# Mutating a minibinder against ribosomal RNA small subunit methyltransferase G

The target is this methyltransferase from Myxococcia, possibly a single domain of it: MTEHSARSDLERTCAEFELPFPGLLAEQLGTMLEVIAQGAAATNLVGDPSPAGVAEHVLEALVVAACWRSVHQDPAVIADIGAGAGIAAFTYALIWPQVVVYAVEPRRLRAEFIALASQRLAVANRVIVVQKSLASAVQTAALPANVQLADARAVWPASEWLPRALPLIGNDGLVALHVKGPIREAEQALAVGVEVAAARQVPGPRGNAVLLVMIRP

The starting binder has 63 residues: SKEEIIKKLKKIIGNLFQIAINLDQIKDEYGKENPELAKEIDKAIESLIDAIRAVSKLLDIVS

Backbone model:
Amino acid sequence: MTEHSARSDLERTCAEFELPFPGLLAEQLGTMLEVIAQGAAATNLVGDPSPAGVAEHVLEALVVAACWRSVHQDPAVIADIGAGAGIAAFTYALIWPQVVVYAVEPRRLRAEFIALASQRLAVANRVIVVQKSLASAVQTAALPANVQLADARAVWPASEWLPRALPLIGNDGLVALHVKGPIREAEQALAVGVEVAAARQVPGPRGNAVLLVMIRP
Amino acid sequence: SKEEIIKKLKKIIGNLFQIAINLDQIKDEYGKENPELAKEIDKAIESLIDAIRAVSKLLDIVS
């Protein structure tokens, strides 16, 4: 899939499913694709660095954002755990002009890539790279108190991710769960004390589904 | 031309990342059995990161 085709498909999907696609994201999507492609070994950094692969990551972040907007105003502080090449973090920074995203990425080369790419995207002041594991970031207080949205893509199953997210979020903080199956099945599988604040699914080859959950003690 | 210089610098940055990633793969594959190799690879990667940052400054100057 070419850059032009991937962008057009993303735009159509956003229009059809009412996902945010503001002009700044549209303008910077080409730069994001270029920066990812410049890391010629980026397949080890991001998995699929093609225009289609990057667009899928952008779409996943936009589904999270649509979920968030259904229940809250724009967030001020996001933690993006296992940020990889930073695609989700950049997307959040490009759709929410006041957000600060803490991109937690322990791998040195990935952390350096996020920092470089954030400069190229003119979001370096709003995407803060934390080159630590999540455990180390929590232990050393490298993240702000009261993160409003904690997101982790494909790092842990929900049963492991939720306990790790709890020390990050504030009283009204939400945790993003990325699921592949039907939303109703994912909701039914949630542990006691986990409440769904919003849910969204966008059709696609992978069945992009997101739950935003609160964790009550 | 300015555009040609920018294109070449971007390619150089990509090549430096590729070299660093290839070294990191060697460390992932063989480093557990050879801690000295892993340590020296980490030093080499650190030097490559410094080079990437330096070339990125060149790109900023031209842009």

The site spans two stretches of the target, roughly T31 to L45 and R107 to R120, where hydrophobic L109, F113 and L116 lie among charged residues. The binder faces it with two helices.

All structures and binding outcomes here come from computation rather than experiment. Each design adds one mutation to the parent, the best design so far.

## S56N

Does S56N improve predicted binding? Yes. On binder helix 2, S56 only grazes target L116. Asparagine rests against that leucine and hydrogen-bonds to target Q119, so its longer reach probably helps. S56N is carried forward.

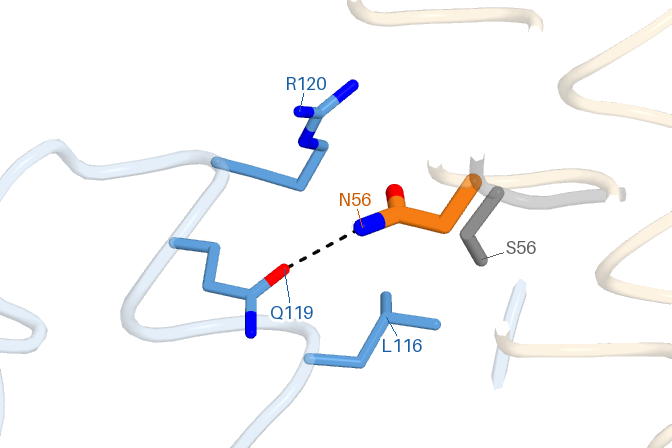
S56N, with the old side chain gray, the new one orange, and target L116, Q119 and R120 blue. Throughout, dashed lines are the polar contacts of just the one model drawn; some don't hold up in repeat predictions, and the text doesn't count them.

## F17M

Does modelled binding rise after F17M? No, it falls steeply. In the parent, F17 on helix 1 lies against target E112 and F113. With methionine, the binder cannot be placed reliably, suggesting that a flexible chain is a poor substitute for the flat ring. F17 stays.

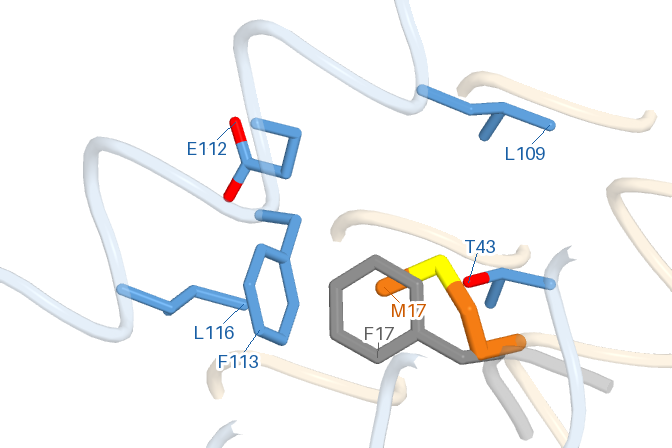
F17M with target L109, E112, F113 and L116.

## D24E

Is the D24E design expected to bind worse than the parent? No, better. On helix 1, both acids form a salt bridge with target R107 and touch L109, but glutamate also leans against R107. Its extra methylene may improve the fit, even though binder D42 and I45 lose contacts with target R108. D24E joins the parent.

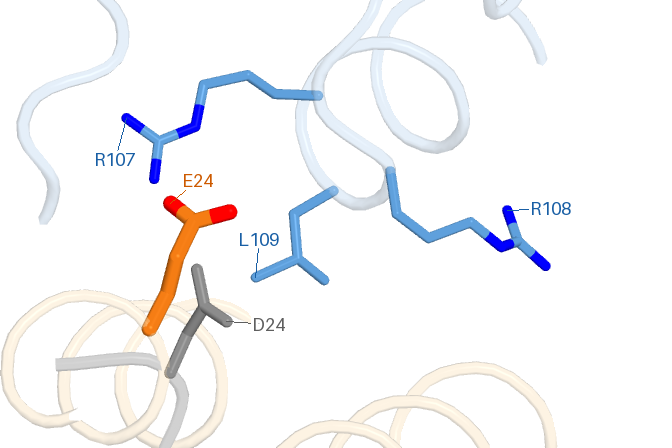
D24E with target R107, R108 and L109.

## E46K

Does E46K improve computed binding? No, it makes it worse. E46 on helix 2 forms a salt bridge with target R108, which lysine hardly reaches. Replacing an attractive charge with a like one is the probable cost. The parent keeps E46.

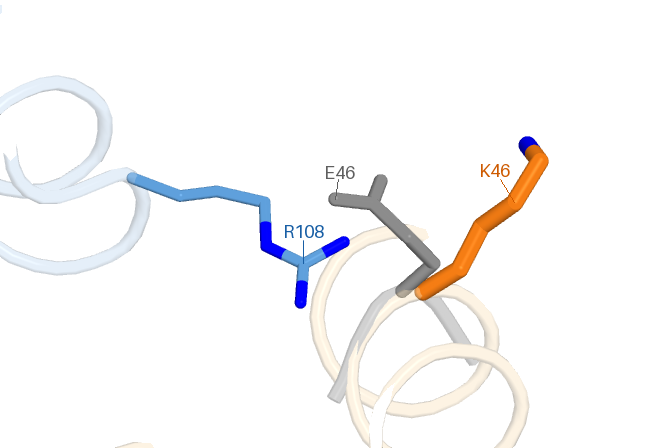
E46K beside target R108.

## F17W

Does predicted binding rise after F17W? No, it falls. Tryptophan preserves this parent's contacts with target F113 and L116 and adds G39. Elsewhere, binder E24 and I49 lose packing against target R107 and R108, respectively, so the larger ring may shift how the binder sits. F17 is retained.

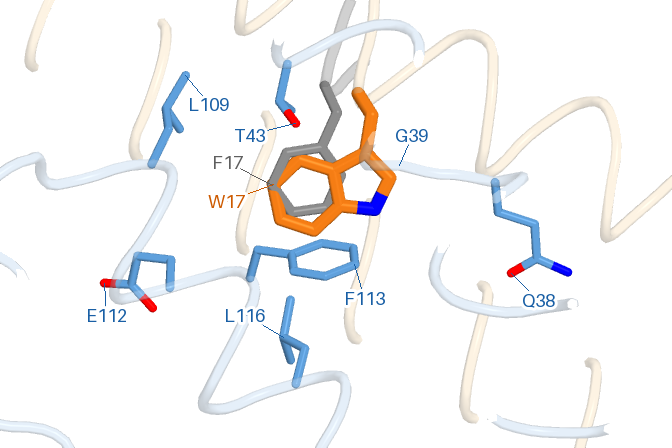
F17W with target G39, F113 and L116.

## E24F

Is the E24F design predicted to bind worse than the parent? Yes, far worse. Glutamate pairs with target R107 and touches L109, whereas the phenylalanine design has no dependable bound arrangement. A ring might suit the leucine, but cannot supply the negative charge this position appears to need. E24 stays.

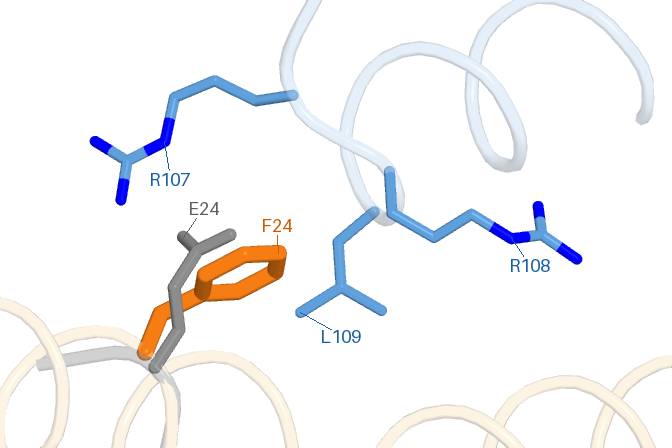
E24F overlaid on the parent's pose, with target R107, R108 and L109.

## E46Y

Does E46Y improve modelled binding? No, it weakens it. Tyrosine lies against target R108 and hydrogen-bonds to it, replacing glutamate's salt bridge. Although binder D42 regains its own bridge to R108, this result and E46K together suggest that position 46 prefers an acid. The parent is unchanged.

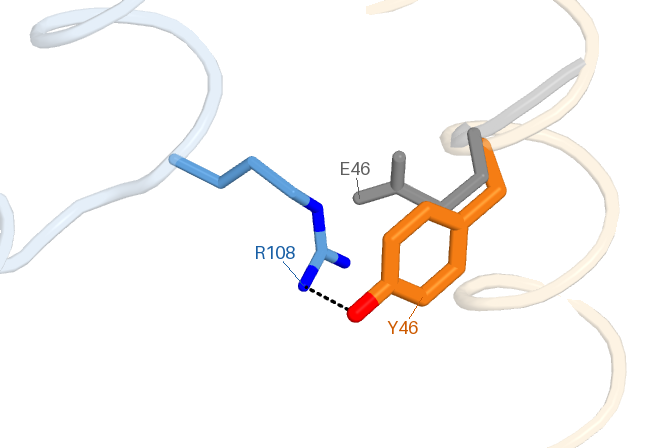
E46Y beside target R108.

## I49S

Does computed binding rise after I49S? No, it drops sharply. From helix 2, I49 nestles among target R108, L109 and E112. Serine offers only a hydrogen bond to E112, which apparently cannot repay the lost nonpolar packing. I49 stays.

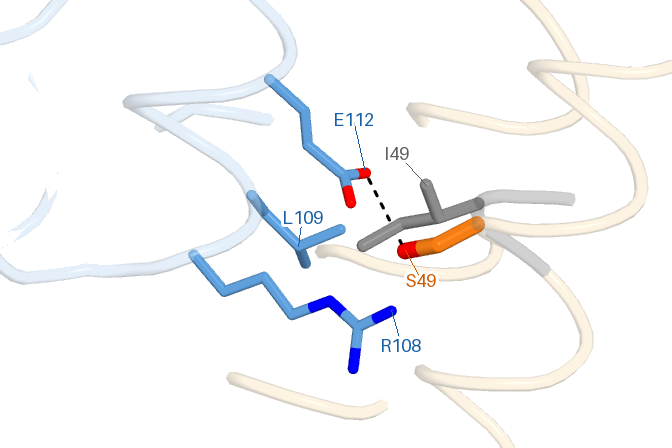
I49S with target R108, L109 and E112.

## F17E

Is the F17E design expected to bind worse than the parent? Yes, much worse. The ring that meets target F113 and L116 is gone, and no trustworthy placement emerges. Burying a charge against these hydrophobic residues, near acidic target E112, is probably costly. The mutation is dropped.

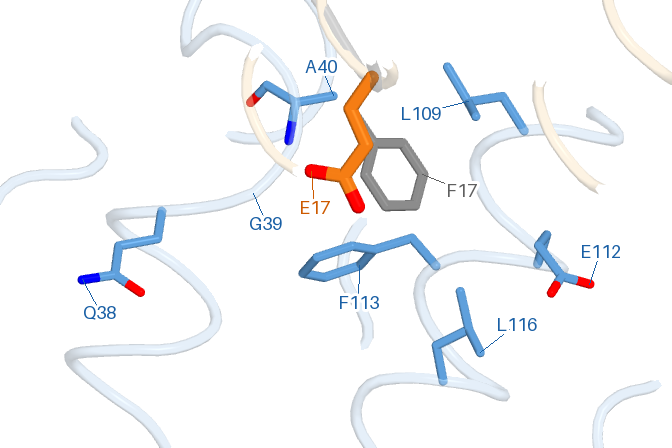
F17E with target E112, F113 and L116.

## F17V

Does F17V improve predicted binding? No, it makes it far worse. The binder's position becomes uncertain, leaving no new contacts to interpret. Valine is hydrophobic, but presumably too short to cover target F113 and L116 as phenylalanine does. F17 remains.

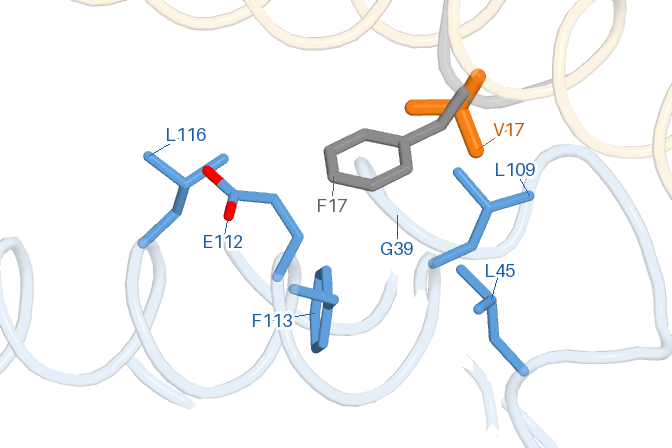
F17V with target L109, F113 and L116.

## A20N

Does modelled binding rise after A20N? No, it falls a long way. The methyl group of A20, on helix 1, sits against target L109. Asparagine yields no convincing complex, perhaps because a larger, polar group fits poorly so close to the leucine. A20 is kept.

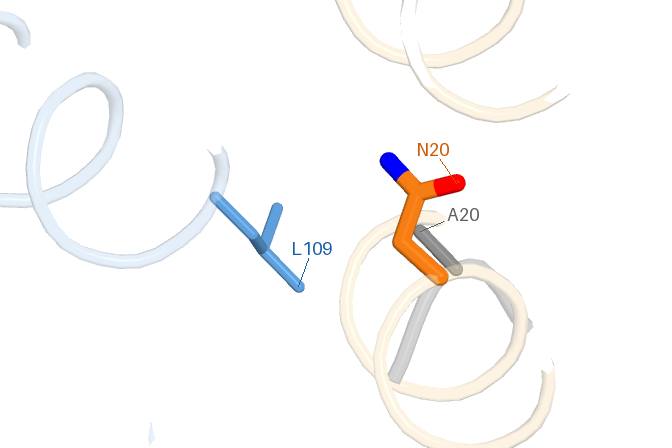
A20N beside target L109.

## K10Y

Is the K10Y design predicted to bind worse than the parent? No, better. K10 on helix 1 touches target E34 and Q38 and forms a salt bridge with E34, but sits near positively charged R120. Tyrosine gives up the bridge and contacts target E34, V35, Q38 and R120, while binder I13 now meets target L116. Broader packing and less repulsion plausibly explain the gain. K10Y is carried forward.

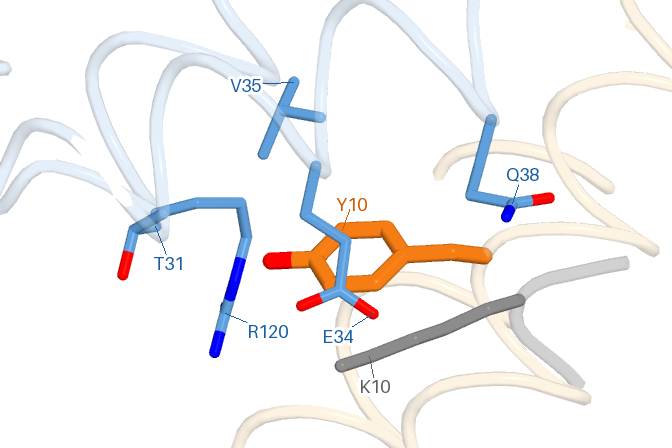
K10Y with target E34, V35, Q38 and R120.

## F17I

Does F17I improve computed binding? No, it weakens it greatly. In this parent, F17 contacts target E112 and F113. Isoleucine keeps F113 and exchanges E112 for T43. That swap alone does not explain so large a loss, though a branched chain may fit less closely than a ring. The parent stands.

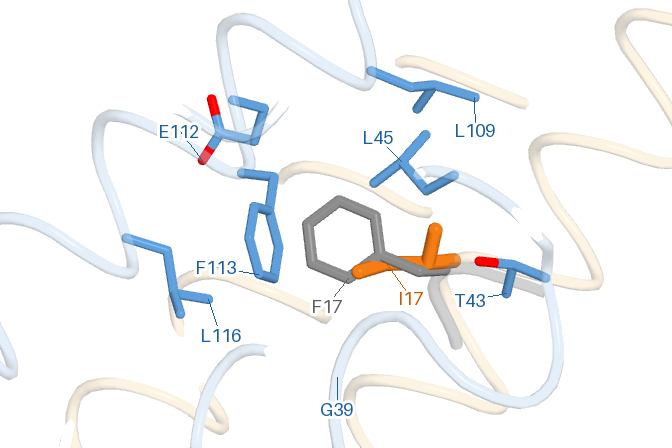
F17I with target T43, E112 and F113.

## F17Q

Does predicted binding rise after F17Q? No, it falls sharply. Where phenylalanine rests against target E112 and F113, glutamine merely brushes Q38, G39, F113 and L116. Binder I13 also loses target L116, and binder N56 loses a hydrogen bond to target R120. The flexible, polar chain seems to loosen the wider interface. F17 stays.

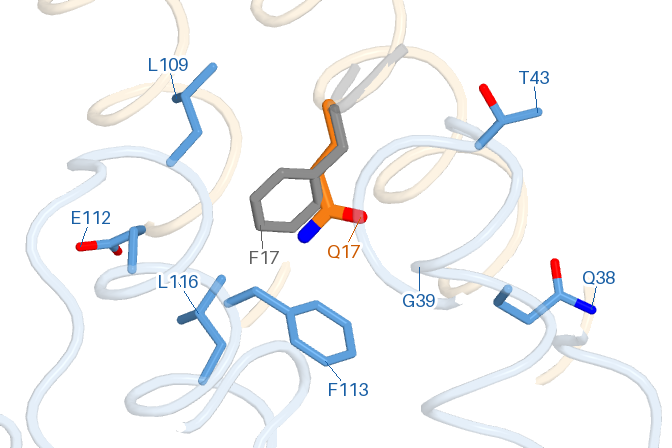
F17Q with target Q38, G39, F113 and L116.

## A20V

Is the A20V design expected to bind worse than the parent? Yes, far worse. Valine still touches target L109, but binder F17 trades target E112 for L109, and binder D42 loses its salt bridge to target R108. Since polar asparagine and nonpolar valine both fare badly, size is the likely problem. A20 remains.

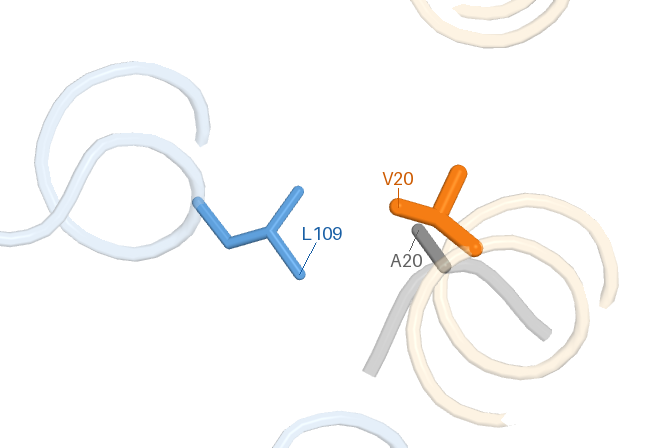
A20V beside target L109.

## I13V

Does I13V improve modelled binding? No, it is roughly neutral. At this helix 1 position, both side chains reach target L116, so isoleucine's extra carbon appears to matter little. The parent keeps I13.

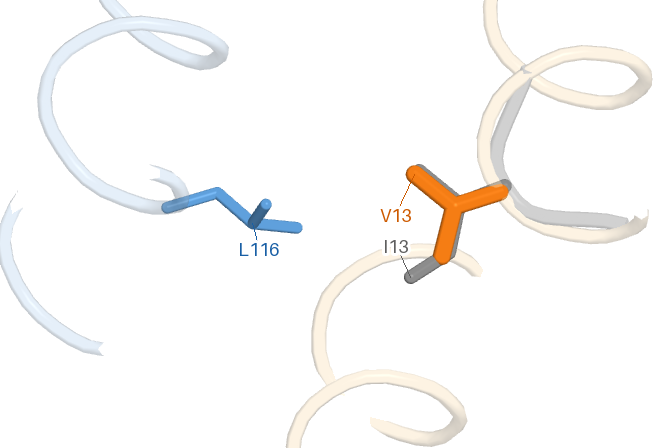
I13V beside target L116.

## S56N, D24E and K10Y together

The best design carries these three mutations, has a confidently modelled interface, and is predicted to bind far better than the start: SKEEIIKKLYKIIGNLFQIAINLEQIKDEYGKENPELAKEIDKAIESLIDAIRAVNKLLDIVS

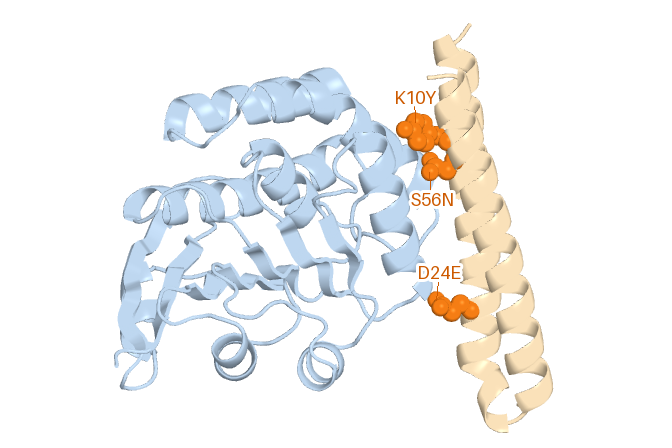
The final complex, with the target pale blue, the binder pale orange, and the K10Y, D24E and S56N side chains as orange spheres.

## What this target wants from a binder

The predictions favor a closely fitted hydrophobic center: binder F17 against target F113, small A20 against target L109, and I49 among target R108, L109 and E112. Phenylalanine beats every replacement tried at position 17, with aromatic tryptophan losing least. Binder position 13 accepts either isoleucine or valine.

Around that center, they favor glutamates at binder positions 24 and 46, paired with target R107 and R108. At the other end of the site, they favor tyrosine at binder position 10, spanning target E34, V35, Q38 and R120, and asparagine at 56, hydrogen-bonding to target Q119 and R120.

For predicted binding, the mutations to avoid are those that remove or enlarge the ring at binder position 17, add bulk at 20, put a small polar residue at 49, or take the negative charge from 24 or 46.